Designing a minibinder for a Desulfovibrionaceae CYTH domain-containing protein

The target is a CYTH domain-containing protein from Desulfovibrionaceae.

Target sequence: MARELEAKFAVESLAAMRRALEGAASLRKPPRFEANIVFDTPEGRLRSRGELLRLRRCGEAFTLTWKKPVAGAPAGVKAMEEVETRVADFEAMRAILSGLGYVERLRYEKVREVWTLPDAEVCLDLLPFGEFVEIEGTPETIASTAALLQLSMDDASAKTYHDIFQDHLAARGLPPADSFLFSPEQREALRARGLPD

Starting binder: GEEEVERKLDFLRKMIEVFLVRYKESRALGRITKAQGQKDLASFRTRFAAIRAESTKETENVRQARAALAALEREIAASPD

A model of the two together, with the target as the first chain:
């Protein structure tokens, strides 16, 4: 089980972030569309313990992920243990989880591109409700990478995208919802960019 | 290994150089305060110190990273408020 430390930032422009990274980092994965199903028991047991069980489709890559929280992270940094594996058959895995009693609690979509630096990884994430940067690394590399991007660690969040989505809905007086999917208008813009591919 | 330390120093120098260019632009646009620039410099210094703890060898990459830090420090010091 691998421990990961990450900080998440809401940003105004992924293009500006990308420009900063082009001078100092290496593109590992170009923008790719990710469709996710989050599973939980009907009672919400995993979420109540801060855990995540997720089946992700990214093109022809299907990934099952389990995450659980661990203690000891600095403020604004999320510490999680993660177990992840590729699966060969998305629908078979979906059926297995359903047969074990899990339900599809929510779905979410994002577009992610991935950049690497020594001892750090930066994800530029486009969500239906905003643009975000995730920095994974050691406390030192998270801070220096945030500085490169001119992001303040005072603004770093340890919240999940689901938590941030709840804040987004509340701030706008919108009805509660768990799933966050791109709108038809957003999908059209993504198709113009060749996504999903 | 020492190759990995040299790679880290090379990347840190590049990060500082990119930041310096963008700091000048962001200051002109009012998008970064001098105080935030000082915090960012401190973060680069902390990263440099962590790499120096892995190896004390004085290579050209060490000298270049140190020079990049000094250049950034001078630019921030020269910034108004």
């Amino acid at each position: 089980m691998a421990r990961e430390l990450e900080a998440k930032f809401a940003v105004e422009s992924l293009a500006a972030m990308r420009r900063a990274l082009e001078g100092a980092a290496s593109l590992r994965k170009p923008p790719r569309f990710e469709a996710n199903i989050v599973f939980d028991t009907p009672e919400g047991r995993l979420r109540s313990r801060g855990e995540l069980l997720r089946l992700r489709r990214c093109g022809e890559a299907f990934t099952l992920t389990w995450k659980k929280p661990v203690a000891g992270a600095p403020a604004g940094v999320k510490a999680m243990e993660e177990v992840e594996t590729r699966v060969a058959d998305f629908e078979a895995m979906r059926a297995i989880l359903s047969g074990l009693g899990y339900v599809e609690r929510l779905r979410y979509e994002k577009v992610r591109e991935v950049w690497t630096l020594p001892d750090a990884e930066v994800c530029l994430d486009l969500l239906p409700f905003g643009e975000f940067v995730e920095i994974e690394g050691t406390p030192e590399t998270i801070a220096s990478t945030a500085a490169l991007l001119q992001l303040s660690m005072d603004d770093a969040s340890a919240k999940t995208y689901h938590d941030i989505f709840q804040d987004h809905l509340a701030a706008r007086g919108l009805p509660p919802a768990d799933s966050f999917l791109f709108s038809p208008e957003q999908r059209e813009a993504l198709r113009a960019r060749g996504l999903p591919d | 290994g020492e190759e990995e330390v040299e790679r880290k120093l090379d990347f840190l120098r590049k990060m500082i150089e990119v930041f310096l260019v963008r700091y000048k632009e962001s200051r002109a646009l009012g998008r970064i305060t001098k105080a935030q620039g000082q915090k960012d410099l401190a973060s680069f210094r902390t990263r440099f110190a962590a790499i120096r703890a892995e190896s004390t060898k004085e290579t050209e990459n060490v000298r270049q990273a140190r020079a990049a830090l000094a250049a950034l420090e001078r630019e921030i010091a020269a910034s108004p408020d």

Nothing here is measured in a laboratory; all structures and effects on binding are a model's predictions.

1. Binder K8 lies against target P118 and forms a salt bridge with D119. What does K8→L do? Prediction: It underperforms badly in silico, and the binder cannot be placed reliably. Leucine has no charge to pair with D119, which likely explains the loss.

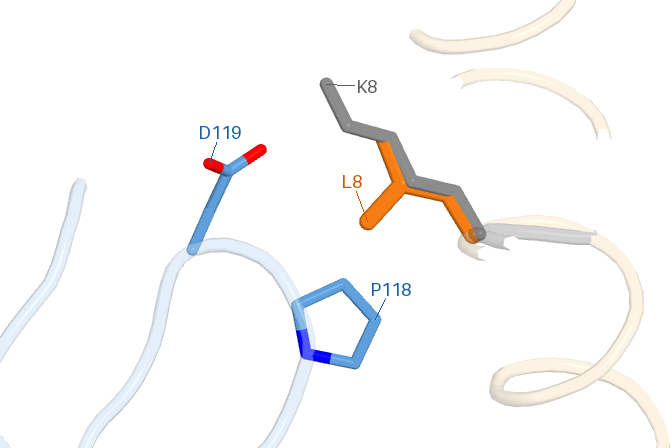
K8→L overlaid on the earlier pose, with the old side chain gray, the new one orange and target P118 and D119 blue. Each close-up shows one of several predicted models, with close polar atoms joined by dashes; the description keeps to bonds found in a majority of the models.

2. Binder R47, on helix 2, touches target T141 and S144. How does R47→Y fare? Prediction: It far outperforms the start in silico and becomes the working design. Tyrosine keeps both contacts and adds target E140. Its ring may fit this helix face well enough to outweigh packing lost elsewhere by binder K8, M15 and I32.

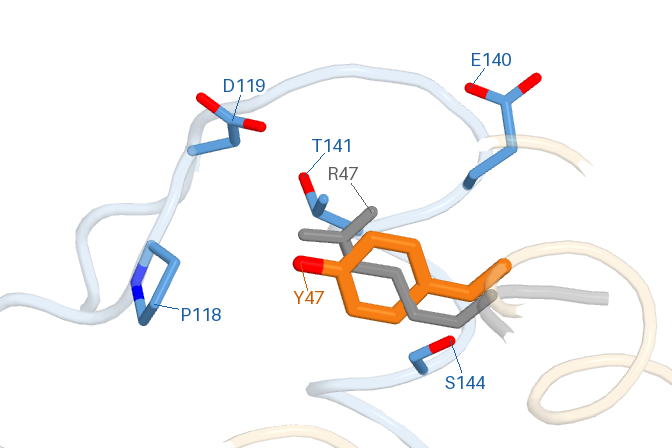
R47→Y with target E140, T141 and S144.

3. Binder V18, on helix 1, rests on target L148. What follows from V18→Y? Prediction: The replacement is computed to be strongly unfavorable. No dependable pose emerges, perhaps because a ring cannot fit the space valine fills.

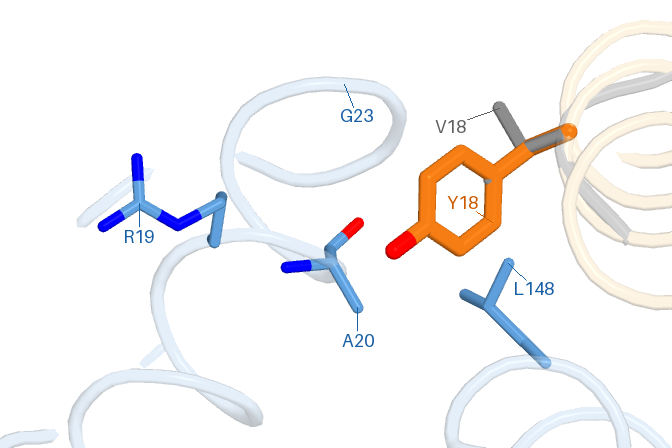
V18→Y overlaid on the earlier pose, near target A20, G23 and L148.

4. Binder R22 hydrogen-bonds to the backbone of target L148 and makes a backbone hydrogen bond with Q150. What about R22→S? Prediction: It underperforms by a wide margin in silico. Serine keeps the Q150 bond and adds another, but loses L148, suggesting that arginine's reach matters.

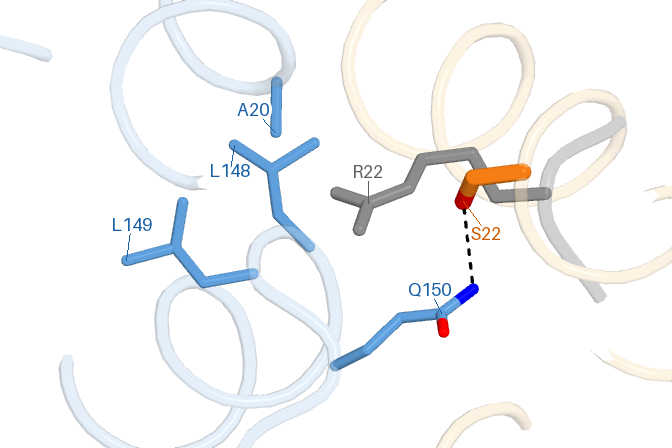
R22→S with target A20, L148 and Q150.

5. Binder F19, on helix 1, sits against target A147. How does F19→Y compare? Prediction: It is computed to be favorable and joins the working design. The ring still meets A147, so the contacts do not explain the gain.

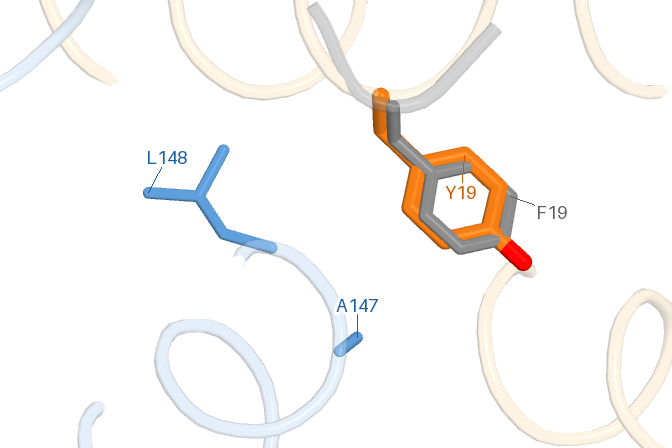
F19→Y beside target A147 and L148.

6. Binder R7, on helix 1, has no consistent target contact. What does R7→M bring? Prediction: The variant underperforms in silico. Methionine only grazes target P118, and while helix 1 gains packing elsewhere, binder Y47 loses target E140. That loss, or removing a positive charge, may be responsible.

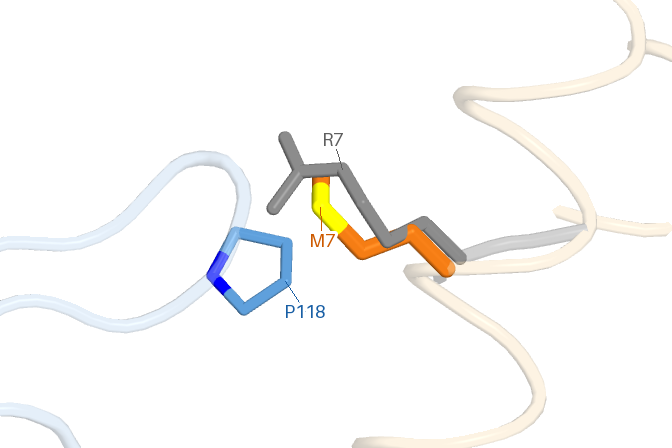
R7→M beside target P118.

7. Binder Q36, on helix 2, touches and hydrogen-bonds to target S152. What happens with Q36→R? Prediction: It is computed to be highly unfavorable, leaving the binder's placement uncertain. A long, charged side chain may be a poor partner for this small serine.

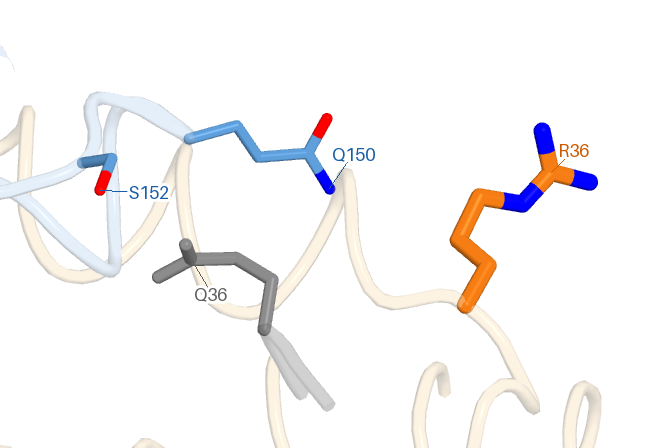
Q36→R overlaid on the earlier pose, near target Q150 and S152.

8. How does Q36→K fare at that same binder contact with target S152? Prediction: Lysine greatly underperforms the working design in silico, with no trustworthy pose. Like arginine, it adds charge and removes the amide, so either change could be the cause.

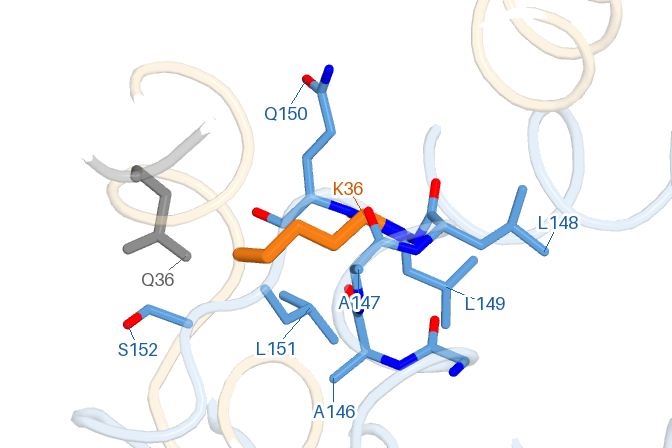
Q36→K overlaid on the earlier pose, along target T145 to S152.

9. Binder D40, on helix 2, lies against target A147. What is the effect of D40→Y? Prediction: The computed effect is very unfavorable. Tyrosine contacts target A147, Q150 and L151 and bonds to the Q150 backbone, but binder R22 and Q36 lose their hydrogen bonds to Q150 and S152. The ring seems to gain contacts at its neighbors' expense.

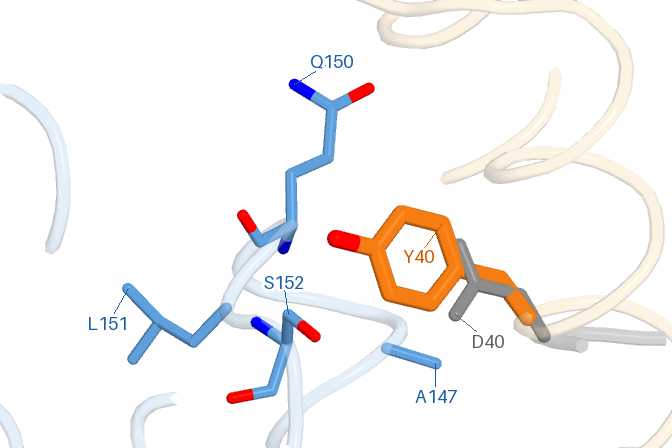
D40→Y with target A147, Q150, L151 and S152.

10. Binder Q36 still bonds to target S152 in the working design. What does Q36→N change? Prediction: In silico, it underperforms severely. Asparagine keeps the amide but makes no stable target contact, probably because it is one carbon shorter.

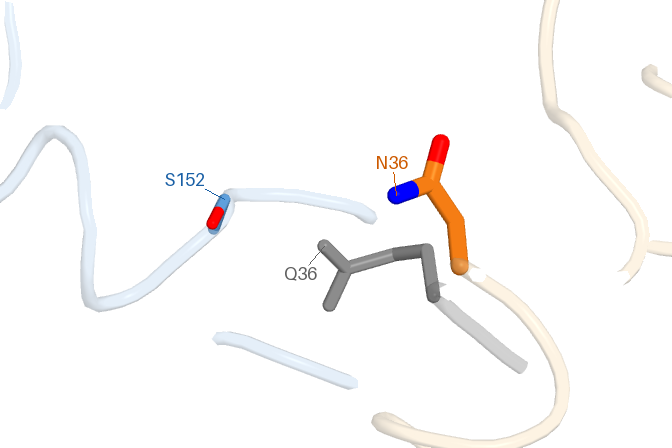
Q36→N beside target S152.

11. What does D40→L do where the binder's aspartate touches target A147? Prediction: It is computed to be strongly unfavorable and yields no reliable pose. Although alanine is nonpolar, this position may need aspartate's small size or charge.

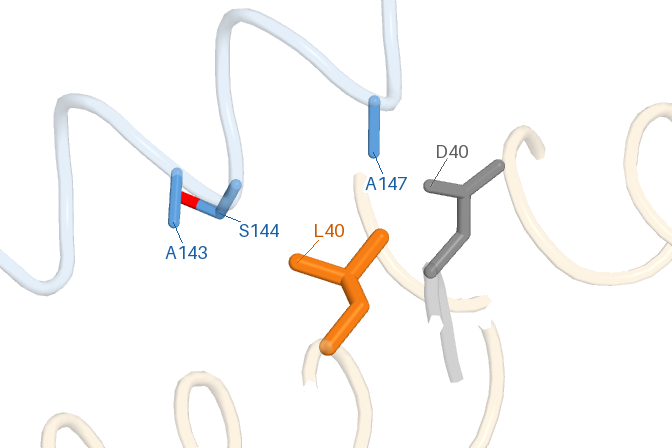
D40→L with target A143, S144 and A147.

12. Binder F11, on helix 1, contacts target L117 and P118. How does F11→S turn out? Prediction: It outperforms the working design in silico and is carried forward. Serine retains only P118, while binder M15, V18 and Y19 gain target L117, G23 and L148, respectively. Removing the ring may let helix 1 settle better, even though binder Q36 loses its hydrogen bond to target S152.

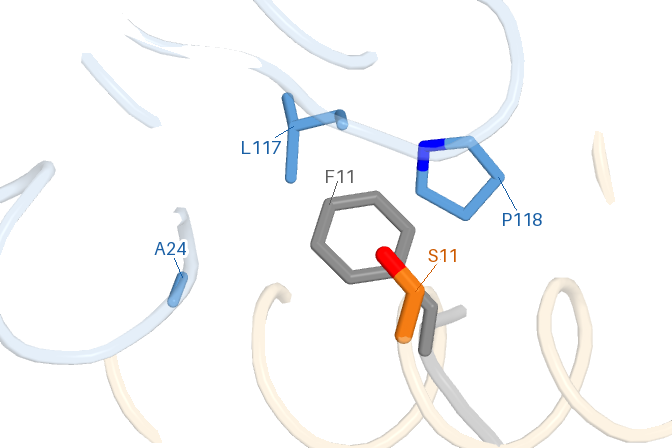
F11→S with target A24, L117 and P118.

13. Binder K14 just brushes target G23 and A24. What comes of K14→L? Prediction: The replacement is computed to be about neutral and is not kept. Leucine rests on A24, a contact that apparently adds little.

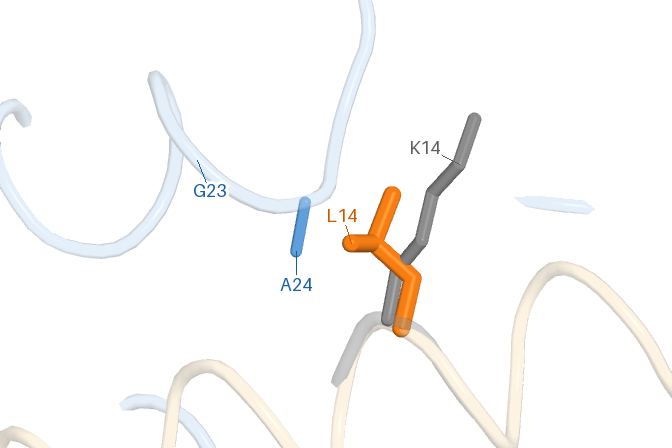
K14→L beside target G23 and A24.

14. Binder D40 remains against target A147. How does D40→M compare? Prediction: Methionine underperforms heavily in silico, and no pose is well supported. Even a flexible chain fares poorly, again suggesting a need for small size or negative charge.

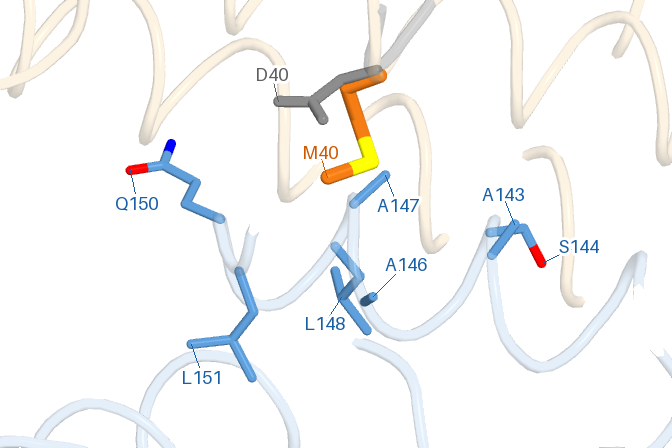
D40→M overlaid on the earlier pose, near target A143, A147 and L151.

15. Binder R22 now touches target A20 and lies near the similarly charged target R19. What does R22→D do? Prediction: The charge reversal is computed to be very unfavorable, with no convincing placement. As with serine, a short side chain probably gives up reach, outweighing any relief from repulsion.

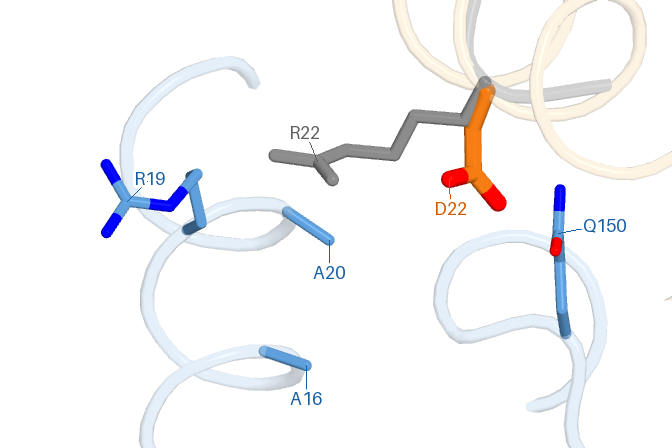
R22→D overlaid on the earlier pose, near target R19, A20 and Q150.

16. Binder A50, on helix 2, touches target E140. What follows from A50→E? Prediction: It underperforms in silico. Glutamate still meets E140, but brings a like charge beside it, and binder Y47 loses its E140 contact. Repulsion is the likely cause.

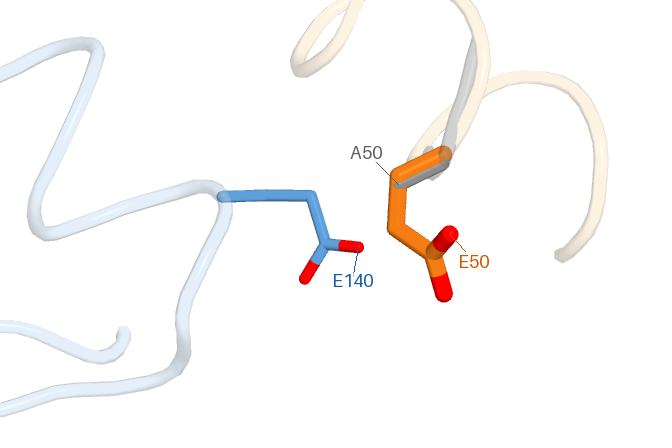
A50→E beside target E140.

The best design overall carries F11→S/F19→Y/R47→Y. It far outperforms the start in silico, and its interface is predicted with confidence.

Final binder: GEEEVERKLDSLRKMIEVYLVRYKESRALGRITKAQGQKDLASFRTYFAAIRAESTKETENVRQARAALAALEREIAASPD

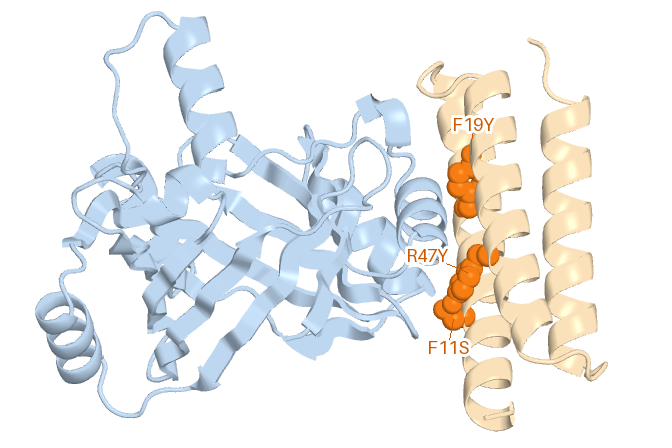
The final complex, with the target pale blue, the binder pale orange and side chains that differ from the start as orange spheres.

The predictions favor a binder that lays two helices over the target's E140 to L148 helix and the nearby loops. On binder helix 1, they favor lysine at 8 to pair with target D119, small serine over phenylalanine at 11, compact valine at 18, tyrosine at 19 and a long arginine at 22. Binder M15, V18 and Y19 together cover target L148.

On binder helix 2, they favor glutamine at 36 to reach target S152, aspartate at 40 against A147, tyrosine at 47 across E140, T141 and S144, and alanine over glutamate at 50. Binder F44 adds packing, S26 hydrogen-bonds to target Q150, and binder K39 pairs with target D154, though these positions, like M15, are not varied here.

The changes to avoid, as modelled, are bulky side chains at binder 18 or 40, short ones at 22, shorter or positive ones at 36, nonpolar replacements at 7 or 8, and a negative charge facing target E140. Extra contacts alone do not ensure better predicted binding, especially when neighboring residues lose theirs.